# Shaping a nanobody against a tail assembly chaperone

The target, a tail assembly chaperone: MFDVTTLSKRYFGLRLTVEADDGKRDIDLEIEPPKLKTMKRLMALSKSGEDENQIDMLTDAMQKLLSKNKSGYKVPRELIEELNFDELQAILEAFLSWIAEVQNQKN

The starting nanobody, numbered sequentially along its chain: DVQLQESGGGLVQAGGSLRLSCAASGSTDSIFFSGWWRQAPGKEREFVARINWFGYIRLADSVKGRFTISIDSAENTLALQMNRLKPEDTAVYYCFALSFGYYWGQGTQVTVSS

Co-folded model of the target and the binder:
Amino acid sequence: MFDVTTLSKRYFGLRLTVEADDGKRDIDLEIEPPKLKTMKRLMALSKSGEDENQIDMLTDAMQKLLSKNKSGYKVPRELIEELNFDELQAILEAFLSWIAEVQNQKN
Amino acid sequence: DVQLQESGGGLVQAGGSLRLSCAASGSTDSIFFSGWWRQAPGKEREFVARINWFGYIRLADSVKGRFTISIDSAENTLALQMNRLKPEDTAVYYCFALSFGYYWGQGTQVTVSS
């Protein structure tokens, strides 16, 4: 019987550095591979352009994505909302590239 | 699956321009970003440019100010406008797309003569 729970897990390492009133703070996350449902939601956002609903949906999707991590840290929505758009794009591009590299290795 | 077909390569004199095109077919609604890599003889493959599904662009430092990348979503085509070409731009240029994997075209030769 094949037991998927015995498979090695790979994590995407992400460090977020935020400036708080009391100084810089680093948050290190080990993000789980996403479910197909999560990936489909992200792709659906590309068709809506840059309206306000798309930004809110992207923020929600990113919060859920990053909150699926090894330590069980629930990423506050406020932390995502403090990222500028370039930072959010850079995180998403790095994550998607990582997913694609893992997929290519198995093929 | 995504299928990619490059066109527009050729021979050009230094200082000249070329425009590469990449036609995408198949599951094109699933592309997160796309772009161009190049490989000169005897060298490792080198990043050139990419654009993501929000329209954000990144260019390699070696081509900034000379190359422009754009996408025509109505035609499912990706373009690379290459201006002020140099002999060191000589390479096979590969179109790529990131979806649920990396997909690559067959490549198109660009040769810049001095």

All structures and binding effects here come from computation rather than experiment.

## The binder's three CDR loops

Are tyrosines in place of the binder's Phe32 (CDR1) and Arg50 (CDR2) predicted to make it stickier to the target?

Result: No, less sticky in the prediction. Neither version docks reliably, so contacts cannot explain why. The starting nanobody remains the parent sequence, which is replaced only when a design improves on it.

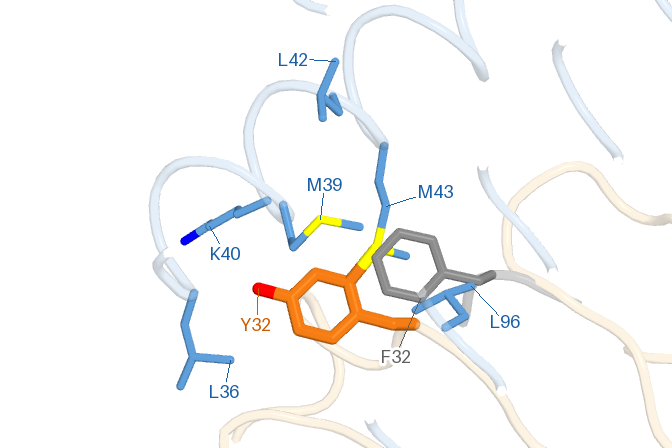
Tyrosine (orange) replaces binder Phe32 (gray), with target residues including Leu42, Met43 and Leu96 in blue. Dashes in these pictures mark polar contacts in a single prediction; the description keeps to bonds found in a majority of the models.

Assess whether valine in place of Gly101, in CDR3, damages predicted binding.

Result: It doesn't; predicted binding improves. The binder now settles into a credible position, where valine's branched side chain rests against target Gln103. This design becomes the parent sequence.

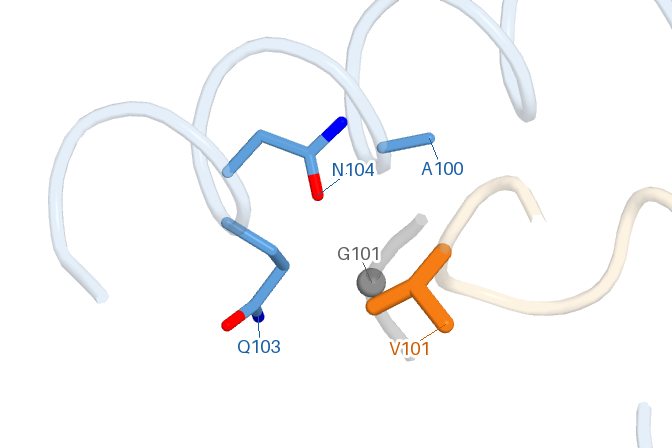
Valine replaces Gly101, shown with target Ala100, Gln103 and Asn104.

True or false: isoleucine in place of Trp53, in CDR2, strengthens modelled binding.

Result: False; modelled binding gets weaker. Tryptophan touches target Leu45, Ser46 and Leu92, and hydrogen-bonds to target Gln54 and the Leu45 backbone. With isoleucine, which is smaller and has no side-chain donor, the binder's placement becomes uncertain.

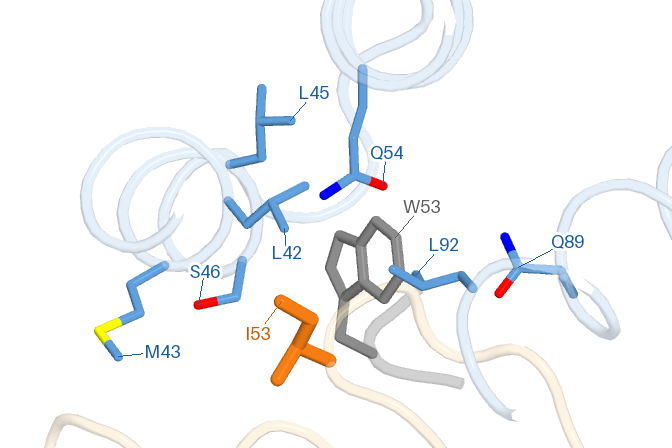
Isoleucine replaces Trp53, shown with target Leu45, Ser46 and Leu92.

## Around target Ser46 and Gln89

Do glycine in place of Ser30 and tryptophan in place of Phe54 make the modelled binder stickier?

Result: Yes, it is predicted to be stickier, and both substitutions carry forward. Gly30 keeps CDR1's backbone hydrogen bond to target Ser46. In CDR2, Trp54 retains phenylalanine's contacts with target Gln54 and Phe85, adds Gly49, Glu50, Ile55 and Leu58, and hydrogen-bonds to the Ser48 backbone. The larger ring plausibly helps, though neither substitution is tested alone.

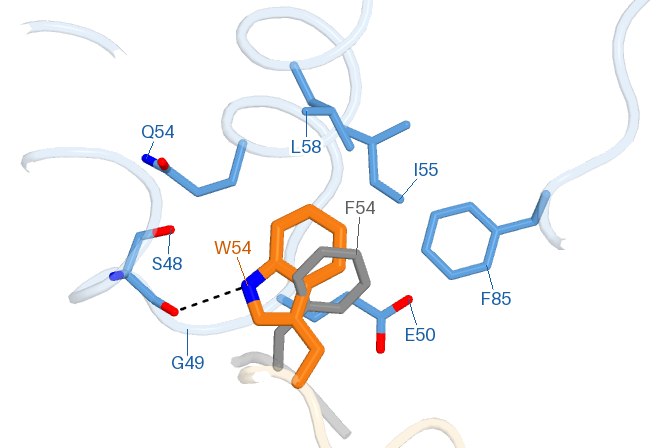
Tryptophan replaces Phe54, shown with target Ser48, Leu58 and Phe85.

Assess whether glutamate in place of Asp29 and alanine in place of Phe32 damage predicted binding.

Result: They do; predicted binding suffers badly. Asp29 forms a salt bridge with target Lys47, while Phe32 lies against target Leu42, Ser46, Leu92 and Leu96. The new design has no dependable placement, perhaps because alanine cannot cover those leucines.

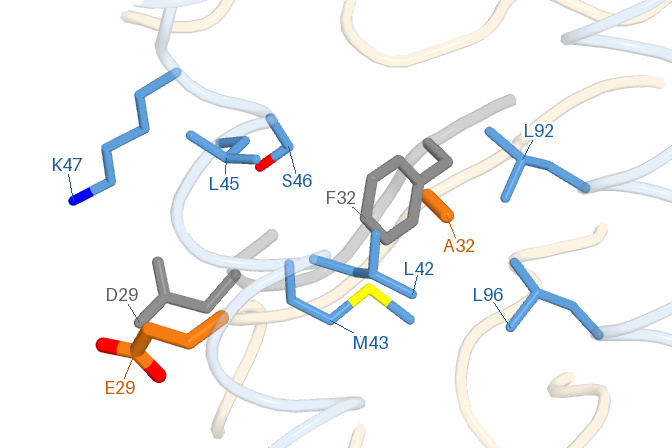
Glutamate and alanine replace Asp29 and Phe32, shown with target Lys47, Leu92 and Leu96.

True or false: asparagine in place of Trp53, with tryptophan in place of Ser99, strengthens computed binding.

Result: False; computed binding gets much weaker. Asn53 hydrogen-bonds to the backbone of target Ser46 instead of Leu45, and loses Leu58 and Leu92. In CDR3, Ser99 only grazes target Leu96, whereas Trp99 presses against Leu42, Met43 and Leu96. Binder Gly30 and Trp54 each lose a hydrogen bond, so new contacts may come at the expense of existing ones.

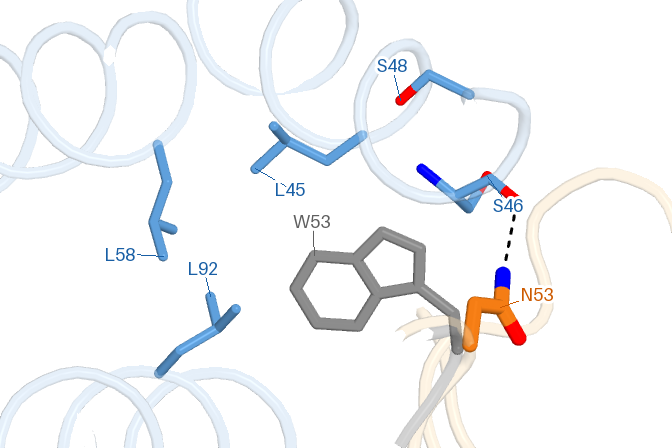
Asparagine replaces Trp53, shown with target Leu45, Ser46 and Leu58.

Are serine in place of Asn52 and isoleucine in place of Trp53 expected to make the binder stickier?

Result: Yes, stickier as modelled, and both join the parent sequence. Ser52 preserves the hydrogen bond to target Gln89, while Ile53 touches only target Ser46. Binder Trp54 trades target Ser48, Gly49 and Glu50 for contact with Gln89 and a hydrogen bond to Gln54, and binder Arg50 reaches target Glu93. Isoleucine alone loses in an earlier parent sequence, so its value probably depends on its neighbours.

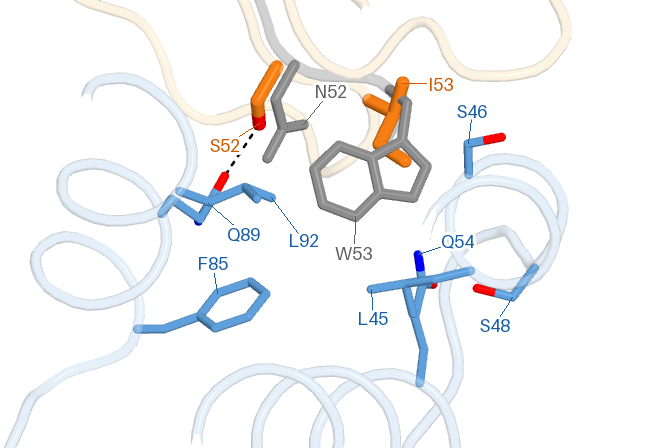
Serine and isoleucine replace Asn52 and Trp53, shown with target Ser46 and Gln89.

Assess whether tyrosine in place of Ser52 and serine in place of Tyr56 damage modelled binding.

Result: They do; modelled binding suffers. Tyr52 leans on target Phe85 and Gln89 but loses the Gln89 hydrogen bond. Ser56 makes one instead, giving up tyrosine's packing against target Asp86 and Gln89. Binder Trp54 loses target Phe85 and Leu92, suggesting that Tyr52 crowds it.

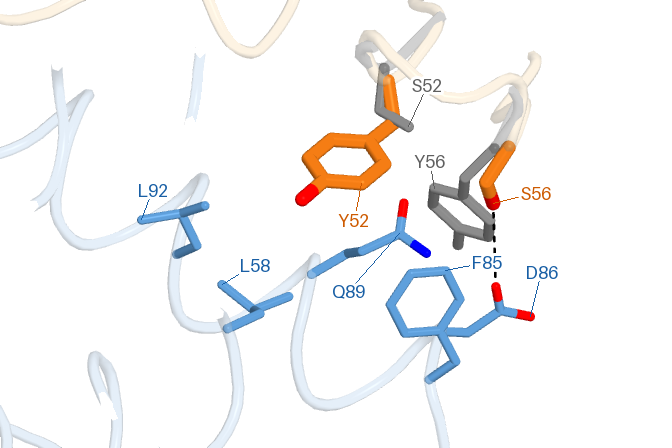
Tyrosine and serine replace Ser52 and Tyr56, shown with target Phe85, Asp86 and Gln89.

## Along the target helix bearing Leu92 and Leu96

True or false: leucine in place of Gly30, with isoleucine in place of Tyr102, strengthens predicted binding.

Result: False; predicted binding weakens. Leu30 touches target Met43, and the backbone hydrogen bond to target Ser46 passes to binder Asp29. In CDR3, Ile102 keeps target Ala100 but, lacking tyrosine's ring and hydroxyl, neither touches nor hydrogen-bonds to Ser97.

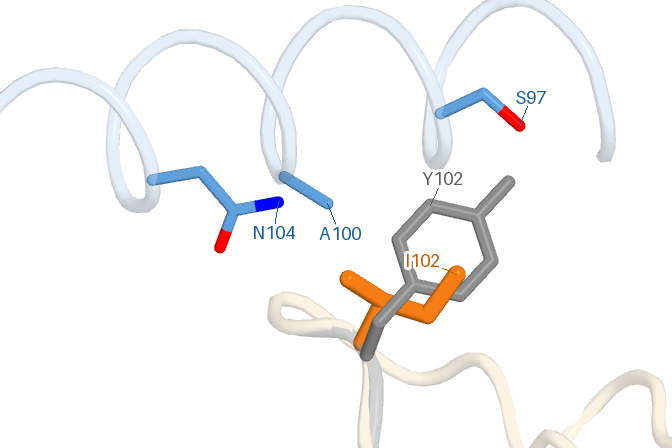
Isoleucine replaces Tyr102, shown with target Ser97 and Ala100.

Do serine in place of Phe33 and glycine in place of Ser99 make the modelled binder stickier?

Result: No, it is predicted to be far less sticky. CDR1's Phe33 spans target Gln89, Leu92, Glu93 and Leu96, while serine offers just a hydrogen bond to Glu93. Binder position 99 only skims target Leu96 either way, so the missing ring is the likelier cause.

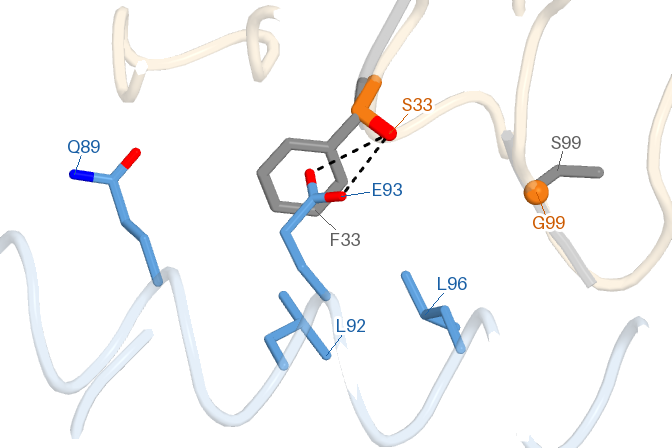
Serine and glycine replace Phe33 and Ser99, shown with target Leu92, Glu93 and Leu96.

Assess whether glutamine in place of Phe32 and tryptophan in place of Ser99 damage computed binding.

Result: They do; computed binding falls sharply. Phe32 covers target Leu42, Leu45, Ser46, Leu92 and Leu96, but glutamine keeps only Leu96. A polar amide probably suits this greasy patch poorly, although Trp99, which reaches target Met43, may share the blame.

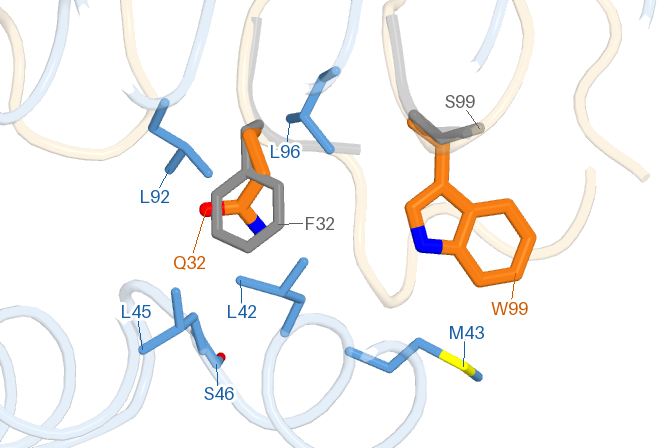
Glutamine and tryptophan replace Phe32 and Ser99, shown with target Met43, Leu45 and Leu96.

True or false: glycine in place of Phe33, with arginine in place of Trp54, strengthens predicted binding.

Result: False; predicted binding gets far weaker, and the binder no longer docks convincingly. Both lost rings lie against target Gln89 and Leu92 in the parent sequence. Glycine presumably leaves a gap, while arginine would bring charge to a largely nonpolar surface.

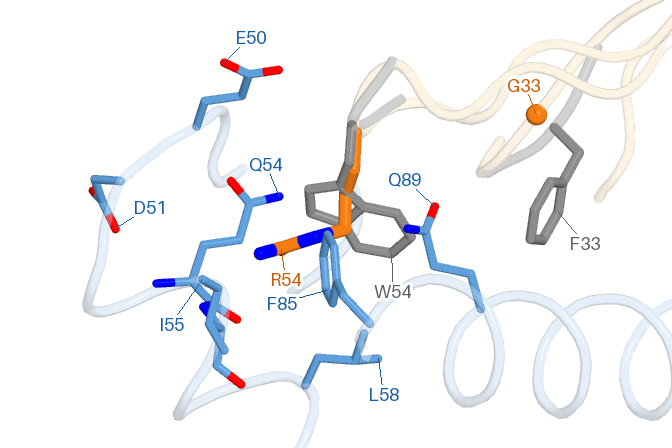
Glycine and arginine replace Phe33 and Trp54, overlaid on the parent's pose with target Leu58, Phe85 and Gln89.

Is glutamine in place of Trp54 predicted to make the binder stickier?

Result: No, less sticky in the model. The glutamine touches the target's own Gln54 and hydrogen-bonds to its Gln89, but loses tryptophan's contacts with target Leu58, Phe85 and Leu92. This single substitution suggests that broad hydrophobic coverage matters here.

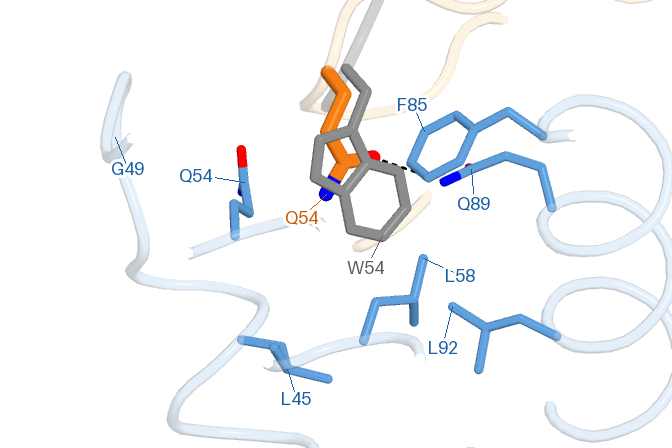
Glutamine replaces Trp54, shown with target Leu58, Phe85 and Leu92.

## CDR1 and the flank of CDR2

Assess whether methionine in place of Phe32 and asparagine in place of Arg58 damage modelled binding.

Result: They do; modelled binding suffers. Flexible methionine keeps target Leu42, Ser46 and Leu96 but loses Leu45 and Leu92. Arg58 brushes the target's acidic Glu93, whereas neutral asparagine finds no lasting partner. Either loss could matter.

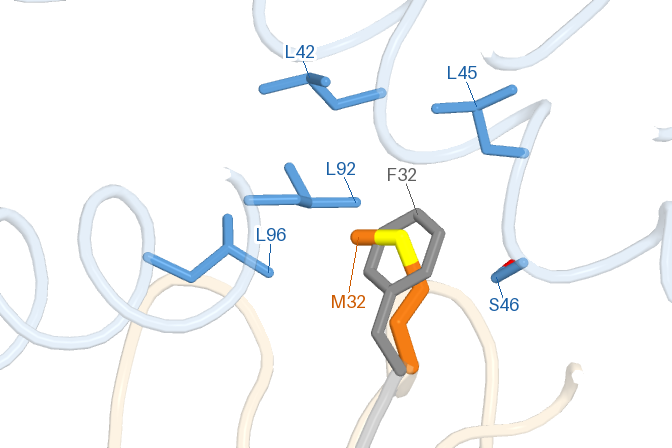
Methionine replaces Phe32, shown with target Leu42, Leu45 and Leu96.

True or false: leucine in place of Phe32, with serine in place of Tyr56, strengthens predicted binding.

Result: True, predicted binding improves, and both substitutions are kept. Leu32 holds target Leu45, Ser46 and Leu96 while releasing Leu42 and Leu92. Ser56 still touches target Gln89 and now hydrogen-bonds to Asp86, where tyrosine only packs. That bond may help, but with packing reduced, the contacts do not fully explain the gain.

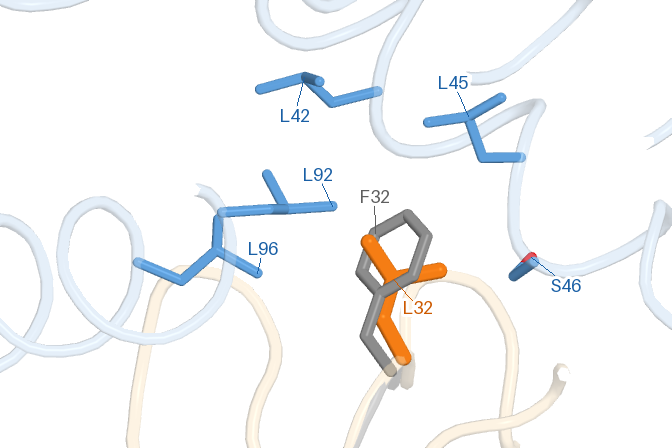
Leucine replaces Phe32, shown with target Leu45, Ser46 and Leu96.

Do threonine in place of Asp29 and lysine in place of Phe33 make the modelled binder stickier?

Result: No, it is predicted to be much less sticky, with no trustworthy placement. Asp29 has only glancing contact with target Met43, Ser46 and Lys47. The likelier problem is exchanging the ring that covers target Leu92 and Leu96 for a charged chain, even with acidic Glu93 nearby.

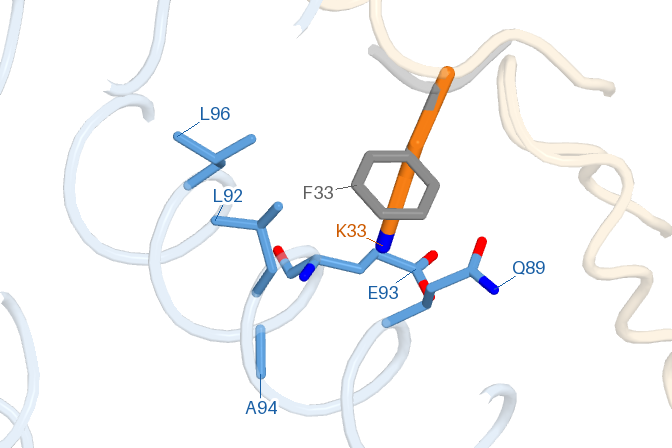
Lysine replaces Phe33, overlaid on the parent's pose with target Leu92, Glu93 and Leu96.

## The whole interface

The best design carries Gly30, Leu32, Ser52, Ile53, Trp54, Ser56 and Val101. It has a confidently modelled interface and is predicted to bind far better than the starting nanobody.

Its sequence: DVQLQESGGGLVQAGGSLRLSCAASGSTDGILFSGWWRQAPGKEREFVARISIWGSIRLADSVKGRFTISIDSAENTLALQMNRLKPEDTAVYYCFALSFVYYWGQGTQVTVSS

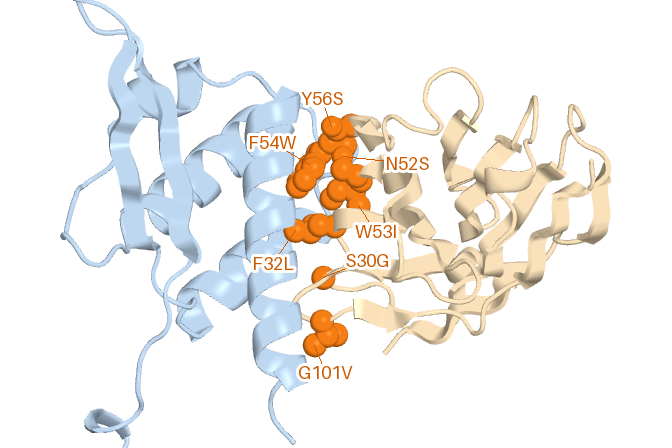
The complex shows the target in pale blue, the binder in pale orange and the substituted side chains as orange spheres.

The predictions favor a hydrophobic core against the target's helices. Aromatic binder residues supply much of it: Phe33 over target Leu92 and Leu96, Trp54 against target Leu45, Leu58 and Phe85, and the unvaried Phe100 against target Met39, Leu42 and Met43. Binder position 32 appears to need a nonpolar side chain of suitable shape, leucine or phenylalanine.

Around this core, the favored design places polar partners. Binder Ser52, Ser56 and Tyr102 hydrogen-bond to target Gln89, Asp86 and Ser97 respectively, and the Gly30 backbone to target Ser46. Binder Arg50 and Arg58 form salt bridges with target Glu93.

The predictions discourage tiny or charged residues at binder position 33, glutamine or arginine at 54, alanine, glutamine or methionine at 32, and bulky rings at 52 or 99. Most of these warnings come from paired substitutions, so they are safest applied with the neighbouring residues in mind.